Swaps in a nanobody against a Phyllobacterium DUF6894 protein

The target is a DUF6894 domain-containing protein from Phyllobacterium, possibly just one domain of it: MPLFRFVFDEGEGLDAITPIAFPDHEAAIDAAHKAAKESLIDAVIEGYDPTTWVVRIYNEPGELLKTIFVSDLLRTKTE

The starting nanobody, numbered sequentially along its chain: QVQLQESGGGLVQAGGSLRLSCAASGHTSSLRAMGWFRQAPGKEREFVGAIALSVGMTSYADSVKDRFTISRDNAKNTVYLEMNNLKPEDTAVYYCAASKYGSYRFSNEERYDYWGQGTQVTVSS

In silico complex, binder last:
């Protein structure tokens, strides 16, 4: 399975994520959306401002496949 | 109300391997991340590595990343720390920690809500 690299840009002090294998880039993007939703929920609970937070997904050679803007997840939620 | 129980510590020669386990019990469905910290005598506690329980993303301190591997068994509410090529400077009490929140600030001690009692790892030269 190909490896993917995830970068969480939540402001300062972010830790490097170990490359993870997924069947394809669609599966990697789905995992990143799930992780971004978890970060958004925690930001709300903890009182952080997530409006500038992003998650970037790269393939093994280093090509950027997707940028997920965490604030965009607020617009897709239904109350 | 989550309890964490570490096991697997002990004495090993340099270059050797150990596998630590951390079993979580209680209200474990609330947990989002689990990780390992260590404290050597006279030093501050430092981050070793952690895993996000839902997606399996991991992060490691630079001093251990090529030698240590974290894995999980969500059905058993257990995470493991597989330590290879151990060095005397790895000697420490190793603590399991767990967080209710899925922040990817794995190394921030303040993010962890529950802590185990620790298990001693001693690496002889």
């Amino acid at each position: 399975m190909p490896l993917f690299r995830f970068v969480f840009d939540e402001g300062e002090g972010l830790d490097a994520i170990t490359p993870i294998a997924f069947p394809d880039h669609e599966a990697a993007i789905d995992a990143a959306h799930k992780a971004a939703k978890e970060s958004l929920i925690d930001a709300v609970i903890e009182g952080y401002d997530p409006t500038t937070w992003v998650v970037r997904i790269y393939n093994e050679p280093g090509e950027l496949l997707k940028t997920i803007f965490v604030s965009d997840l607020l617009r897709t939620k239904t109350e | 109300q989550v309890q964490l129980q570490e096991s697997g510590g002990g004495l090993v020669q340099a270059g050797g391997s150990l596998r630590l386990s951390c079993a979580a019990s209680g209200h474990t469905s609330s947990l989002r991340a689990m990780g390992w910290f260590r404290q050597a005598p006279g030093k501050e506690r430092e981050f070793v590595g952690a895993i996000a329980l839902s997606v399996g993303m991991t992060s490691y301190a630079d001093s251990v990343k090529d030698r240590f591997t974290i894995s999980r068994d969500n059905a058993k509410n257990t995470v493991y720390l597989e330590m290879n090529n151990l060095k005397p400077e790895d000697t420490a009490v190793y603590y399991c920690a767990a967080s209710k929140y899925g922040s990817y600030r794995f190394s921030n001690e303040e993010r962890y809500d529950y802590w185990g009692q620790g298990t001693q790892v001693t690496v002889s030269s």

All structures and binding outcomes here are computed predictions, and none was measured in an experiment.

Mutant 1. With S107Q, in CDR3, predicted binding is weaker than for the starting design. The binder's Ser107 hydrogen-bonds to target Asp15 through both its backbone and its side chain, whereas glutamine only grazes that aspartate. Glutamine can donate hydrogen bonds too, but it is probably too long for a spot where the backbone lies so near the target.

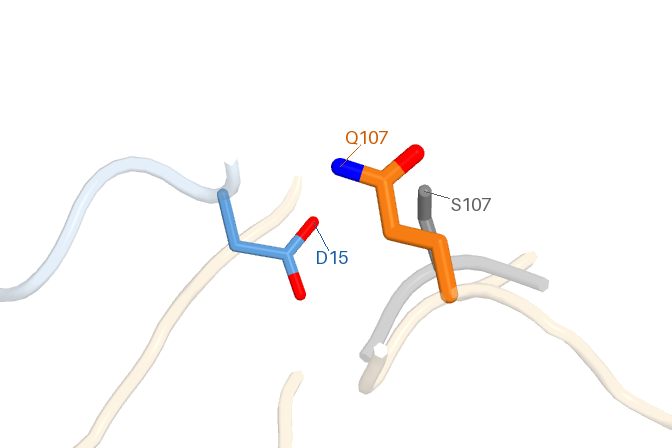
S107Q beside target Asp15, with the old side chain in gray, the new one in orange and target residues in blue. Dashes in these pictures mark polar contacts in a single prediction; only those that persist from model to model count as bonds in the text.

Mutant 2. S59N, in CDR2, makes predicted binding far weaker. The binder's Ser59 hydrogen-bonds to the backbone of target Ala16, and with asparagine the nanobody can no longer be placed reliably. A bond to the main chain leaves little room for adjustment, so the larger amide may crowd this target loop. The starting design remains the running best.

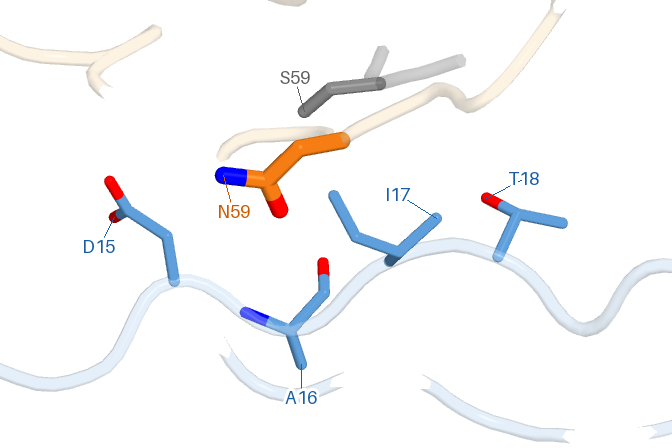
S59N with target Asp15, Ala16, Ile17 and Thr18.

Mutant 3. Y101M, in CDR3, is superior by the score and becomes the running best. The binder's Tyr101 rests against target Asp42 and Ile45, while methionine reaches Asp42, Ala43, Glu46, Tyr48 and Trp53. A flexible, nonpolar chain seems to fit between the helix and these aromatic rings better than a rigid ring does. Elsewhere, binder Arg32 gains a salt bridge to target Asp42, and binder Gly102 and Ser103 gain hydrogen bonds to target Ser39 and Glu10, respectively. Binder Met57 loses contact with target Ala35, and binder Arg105 loses its salt bridge to Glu10.

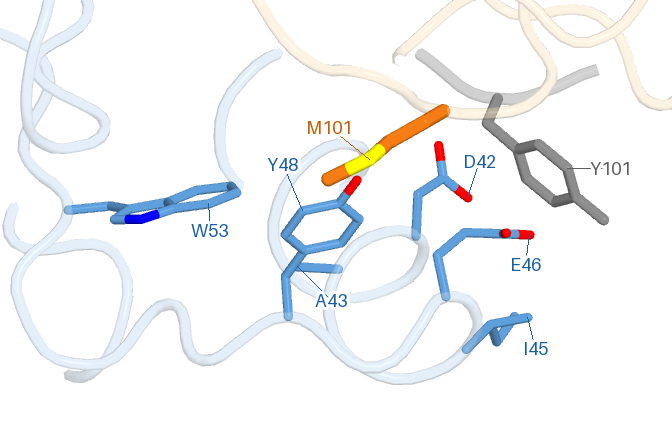
Y101M among target Asp42, Ala43, Ile45, Glu46, Tyr48 and Trp53.

Mutant 4. For M57N/G102Y, predicted binding is far weaker than for the running best, and no dependable pose emerges. In CDR2, the binder's Met57 covers a hydrophobic patch of target Phe6, Phe8, Ile17 and Ile20, a poor setting for polar asparagine. In CDR3, the backbone of Gly102 hydrogen-bonds to target Ser39 and Asp42, where a tyrosine ring may not fit. Either swap could be responsible.

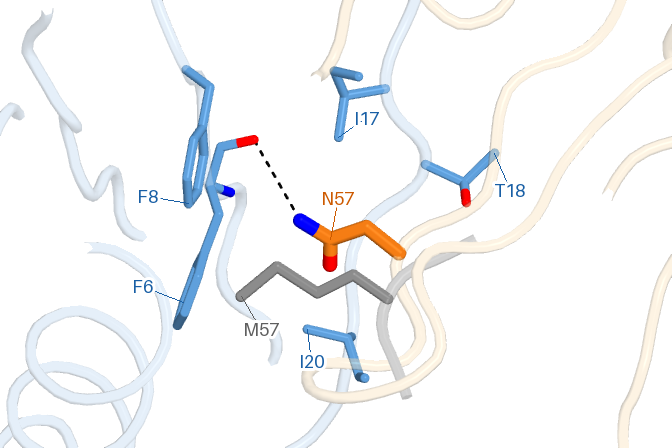
The M57N swap with target Phe6, Phe8, Ile17, Thr18 and Ile20.

Mutant 5. The CDR2 pair S54E/M57F is inferior by the score. The binder's Ser54 hydrogen-bonds to target Glu38, but a glutamate here hardly meets it, as expected of two negative charges. Binder Phe57 keeps the hydrophobic patch and adds target Phe22 and Ala35. Several of mutant 3's gains disappear, including the salt bridge from binder Arg32 to target Asp42, although binder Ser103 gains a backbone bond to Asp42. Charge repulsion is a plausible cause, but the two swaps are not tested separately.

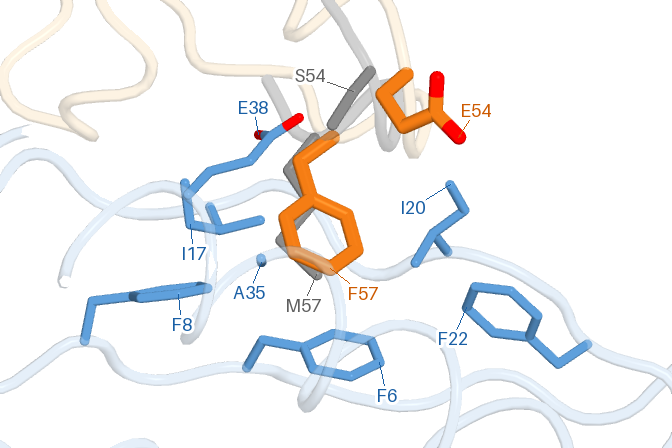
S54E/M57F with target Glu38, Phe6, Phe8, Ile17, Ile20, Phe22 and Ala35.

Mutant 6. Y104F, in CDR3, leaves predicted binding far weaker. Like the binder's Tyr104, phenylalanine lies against target Phe8 and Ala35 and makes a backbone hydrogen bond to Glu10. Binder Phe106 even gains a contact with target Asp15. The swap removes only a hydroxyl group, and the contacts do not explain why that costs so much.

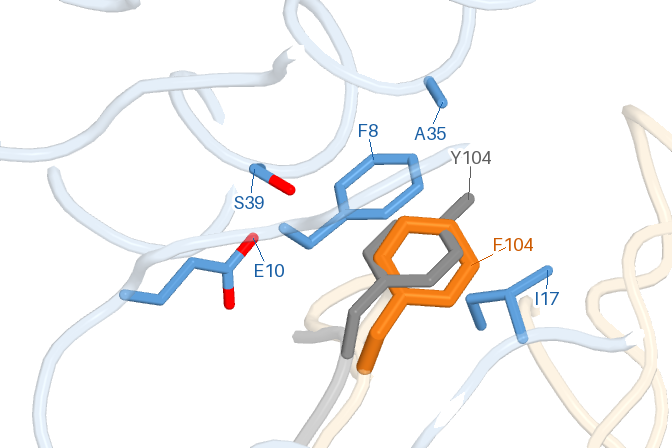
Y104F near target Phe8, Glu10, Ile17, Ala35 and Ser39.

Mutant 7. With V55W/M57F, both in CDR2, predicted binding is stronger, and this mutant, which retains Y101M, becomes the running best. The binder's Trp55 meets target Lys34 and Ala35 as valine does, and its Phe57 covers the same patch as methionine. Larger rings may bury these surfaces more fully, though neither swap can take the credit alone. Binder Arg32 adds a salt bridge to target Glu38 and binder Arg105 adds one to Asp15, while binder Tyr104 loses touch with Ala35. Phe57 also appears in mutant 5, so the company a swap keeps evidently matters.

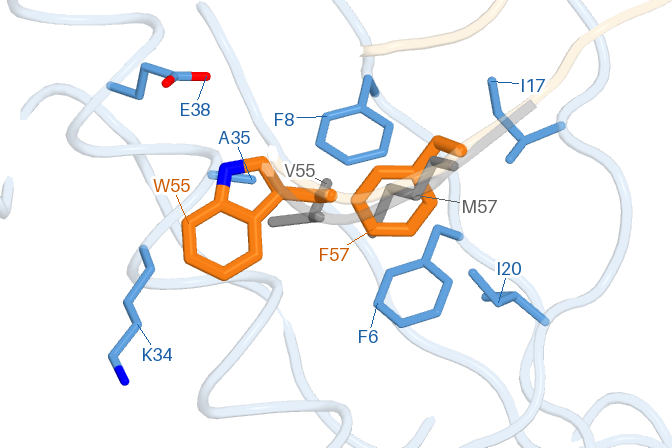
V55W/M57F with target Lys34, Ala35, Glu38, Phe6, Phe8, Ile17 and Ile20.

Mutant 8. S54R/S107A leaves predicted binding about the same, so mutant 7 stays the running best. Arginine at binder position 54 turns the hydrogen bond with target Glu38 into a salt bridge. Alanine at 107 gives up the side-chain bond to target Asp15 but keeps the backbone one. Both swaps may be neutral, or a gain may offset a loss. Read alongside mutant 1, this suggests that small size matters more at 107 than the hydroxyl does.

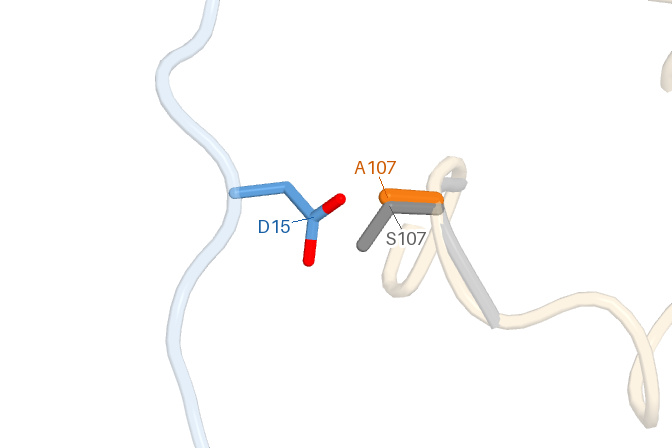
The S107A swap beside target Asp15.

Mutant 9. R32S/S107K is far inferior by the score, and its placement on the target is uncertain. The binder's Arg32, in CDR1, forms salt bridges with target Glu38 and Asp42, which serine cannot replace. Lysine at binder position 107 would complement target Asp15 in charge, but it puts a long chain where glutamine fares poorly. The share of each swap is unknown.

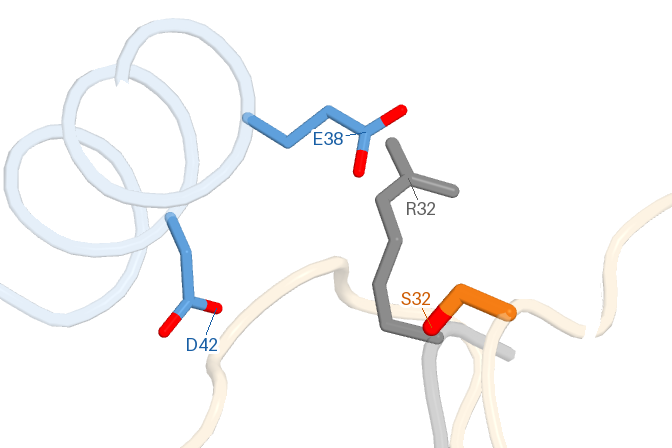
The R32S swap with target Glu38 and Asp42.

Mutant 10. Predicted binding is essentially unchanged by R105T, in CDR3, and the swap is not carried forward. The binder's Arg105 lies along target Glu10 and Gly13, hydrogen-bonds to the backbone of Glu12 and Gly13, and forms a salt bridge with Asp15. Threonine instead bonds to Glu10 through its backbone and side chain. This acidic loop apparently accepts a small neutral partner in place of a positive one.

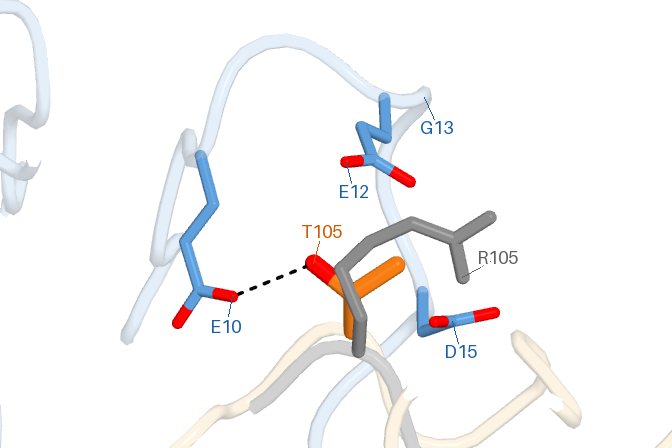
R105T with target Glu10, Glu12, Gly13 and Asp15.

Mutant 11. G102V/N108G, both in CDR3, gives weaker predicted binding. The binder's Val102 preserves the backbone bonds to target Ser39 and Asp42 and presses against Glu38 and Ser39, while binder Arg32 loses its hold on Glu38. The branched side chain may be getting in the arginine's way. At binder position 108, glycine drops asparagine's faint contact with target Glu12 and could loosen the loop, and binder Glu110 now sits near that like charge. Either swap may contribute.

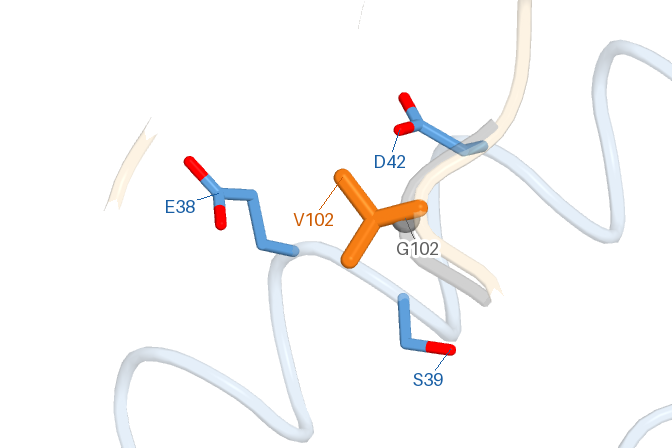
The G102V swap with target Glu38, Ser39 and Asp42.

Mutant 12. Y104F, now made on mutant 7, is inferior by the score. The binder's phenylalanine keeps target Phe8 and also touches the target's Glu10, Ser39, Trp53 and Val55, but the backbone bond to Glu10 is gone. Binder Gly102, Ser103 and Arg105 lose hydrogen bonds to target Asp42, Glu10 and Glu12, respectively. Here the ring seems to settle differently at its neighbors' expense. With mutant 6, this points to a preference for tyrosine, though the hydroxyl's role remains unclear.

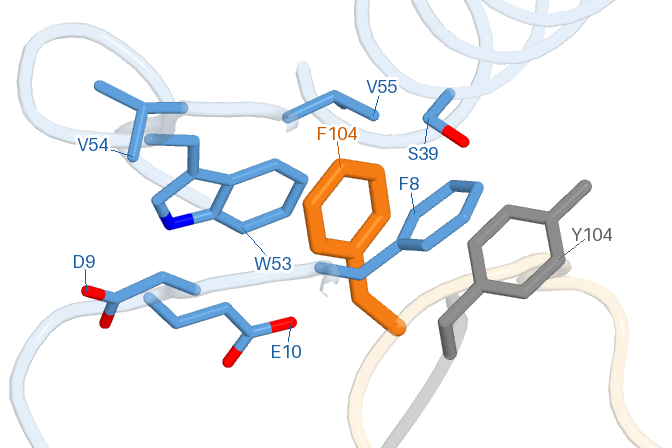
Y104F among the target's Phe8, Glu10, Ser39, Trp53 and Val55.

Mutant 13. With G102D/S103D, predicted binding is far weaker, and the model finds no convincing way to seat the nanobody. The binder's Gly102 bonds to target Ser39 and Asp42, and its Ser103 to target Glu10. Two new carboxylates would face an already acidic surface that also includes Glu38. Repulsion is the likely explanation, although it cannot be pinned on one aspartate.

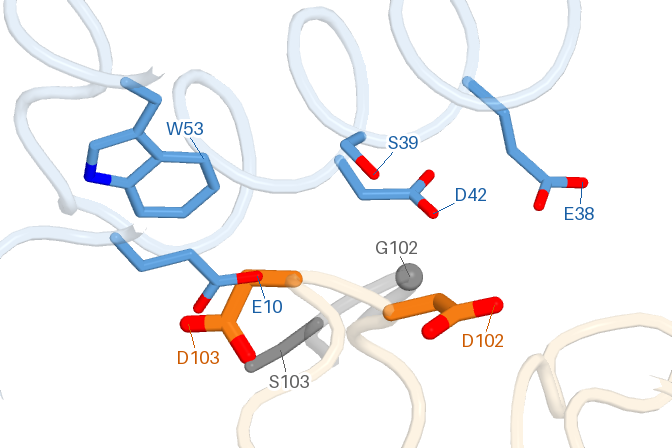
G102D/S103D laid onto the earlier design's pose, with target Glu10, Glu38, Ser39, Asp42 and Trp53.

Mutant 14. G102S is about level with the running best by the score and does not replace it. The binder's Ser102 keeps glycine's backbone bonds to target Ser39 and Asp42 and adds a hydrogen bond to Glu38. The position therefore seems to have room for a small, uncharged polar group, though the extra bond brings no predicted gain.

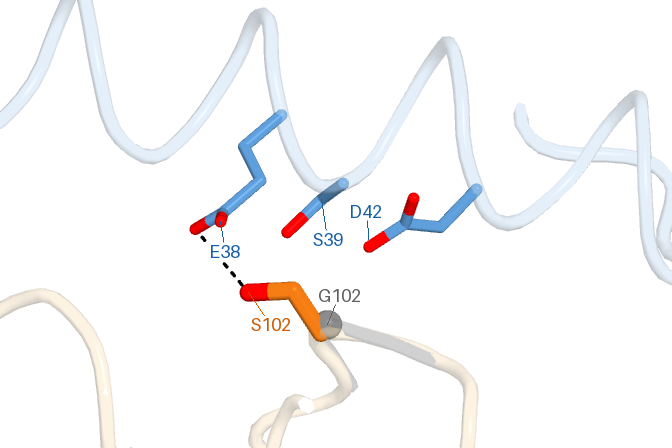
G102S with target Glu38, Ser39 and Asp42.

Mutant 15. Predicted binding is weaker for R32K/M101F. The binder's Lys32 keeps both salt bridges, to target Glu38 and Asp42, but no longer lies snugly against Glu38. Binder Phe101 touches the same target residues as methionine. These small differences do little to explain the result. Arginine's broad charged group or methionine's flexibility may give a better fit, and the latter would agree with mutant 3.

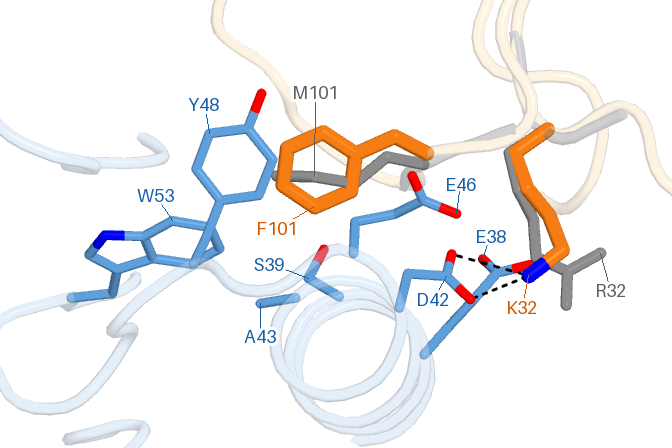
R32K/M101F with target Glu38, Asp42, Ala43, Glu46, Tyr48 and Trp53.

Mutant 16. Y104R is far inferior by the score. The binder's arginine keeps tyrosine's contact with target Phe8 and its backbone bond to Glu10, and adds hydrogen bonds to Ser39 and the backbone of Ala35. However, binder Gly102 loses its bond to Ser39, and binder Arg32 and Arg105 lose close contact with target Asp42 and Gly13, respectively. A charge may be costly in this partly hydrophobic spot, and since phenylalanine also falls short, the preference appears specific to tyrosine.

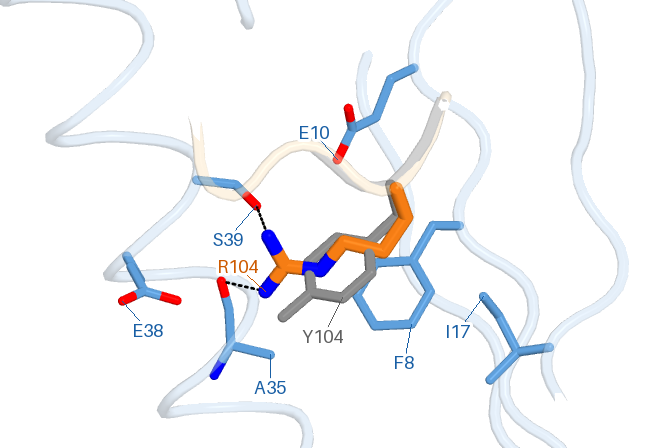
Y104R near target Phe8, Glu10, Ile17, Ala35, Glu38 and Ser39.

Mutant 17. R105D makes predicted binding far weaker and leaves the pose unresolved. The binder's Arg105 works along the loop carrying target Glu10, Glu12 and Asp15, so aspartate brings one more negative charge to a cluster of them. Because threonine is tolerated in mutant 10, repulsion is a likelier cause than the loss of arginine itself.

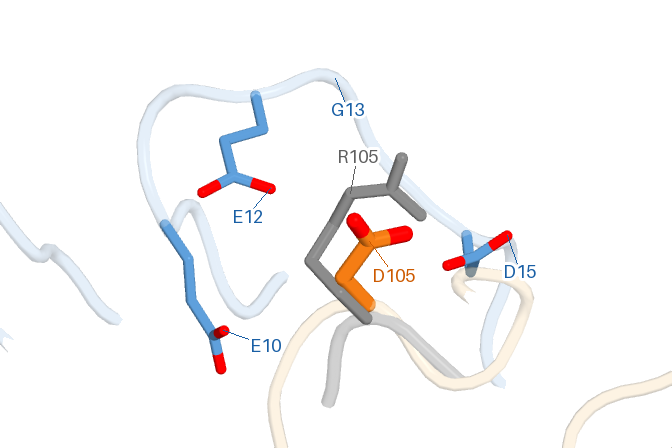
R105D laid onto the earlier design's pose, with target Glu10, Glu12, Gly13 and Asp15.

Mutant 18. For the CDR3 pair K100W/R105H, predicted binding is weaker. The binder's Lys100 rests against target Glu46, whereas tryptophan merely brushes Asp42 and Glu46. Binder His105 touches target Glu12 but has neither arginine's polar bonds nor the substitutes that threonine makes. Both swaps take positive charge away from an acidic surface, and their effects cannot be separated.

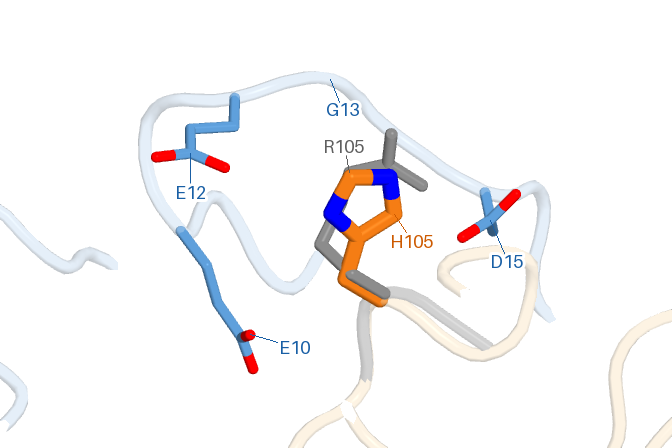
The R105H swap with target Glu10, Glu12, Gly13 and Asp15.

The overall best is mutant 7, carrying V55W/M57F/Y101M. Its predicted binding is far stronger than the starting design's, and its interface is modelled with confidence. Its sequence is: QVQLQESGGGLVQAGGSLRLSCAASGHTSSLRAMGWFRQAPGKEREFVGAIALSWGFTSYADSVKDRFTISRDNAKNTVYLEMNNLKPEDTAVYYCAASKMGSYRFSNEERYDYWGQGTQVTVSS

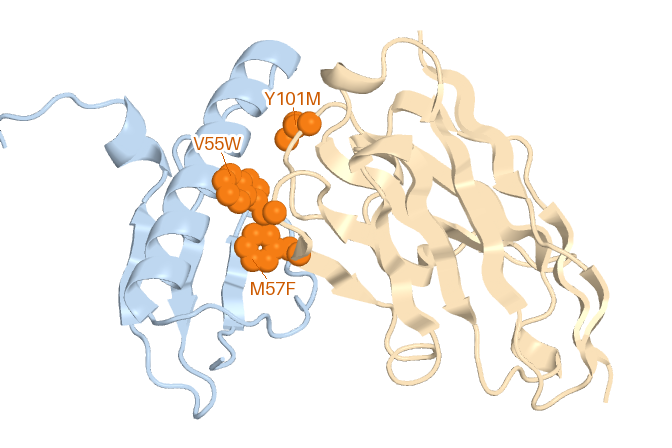
The whole final complex, with the target in pale blue, the binder in pale orange and the side chains that differ from the start as orange spheres.

The predictions favor a binder that covers this target's hydrophobic patches and meets its many acidic residues with positive or neutral polar groups. In CDR2, they favor Trp55 and Phe57 as a pair, the first against target Lys34 and Ala35 and the second over Phe6, Phe8, Ile17 and Ile20. Beside them, binder Thr58 and Ser59 hydrogen-bond to target Thr18 and Ala16. In CDR3, flexible Met101 is preferred near target Tyr48 and Trp53, and Tyr104 against target Phe8.

Around these anchors, the best design uses Arg32 to bridge target Glu38 and Asp42, and Ser103 to bond with target Glu10. Small side chains appear to suit the places where the binder's backbone makes the bonds: glycine or serine at 102, and serine or perhaps alanine at 107. Binder position 105 accepts arginine or threonine, and 54 serine or possibly arginine.

The predictions disfavor aspartate at binder position 105, and mutants with acids at 54 or at 102 and 103 also fare poorly. They argue against asparagine at 59, long side chains at 107, and phenylalanine or arginine at 104. Bulk at 102 and a polar residue at 57 look risky too, though that evidence comes only from paired swaps.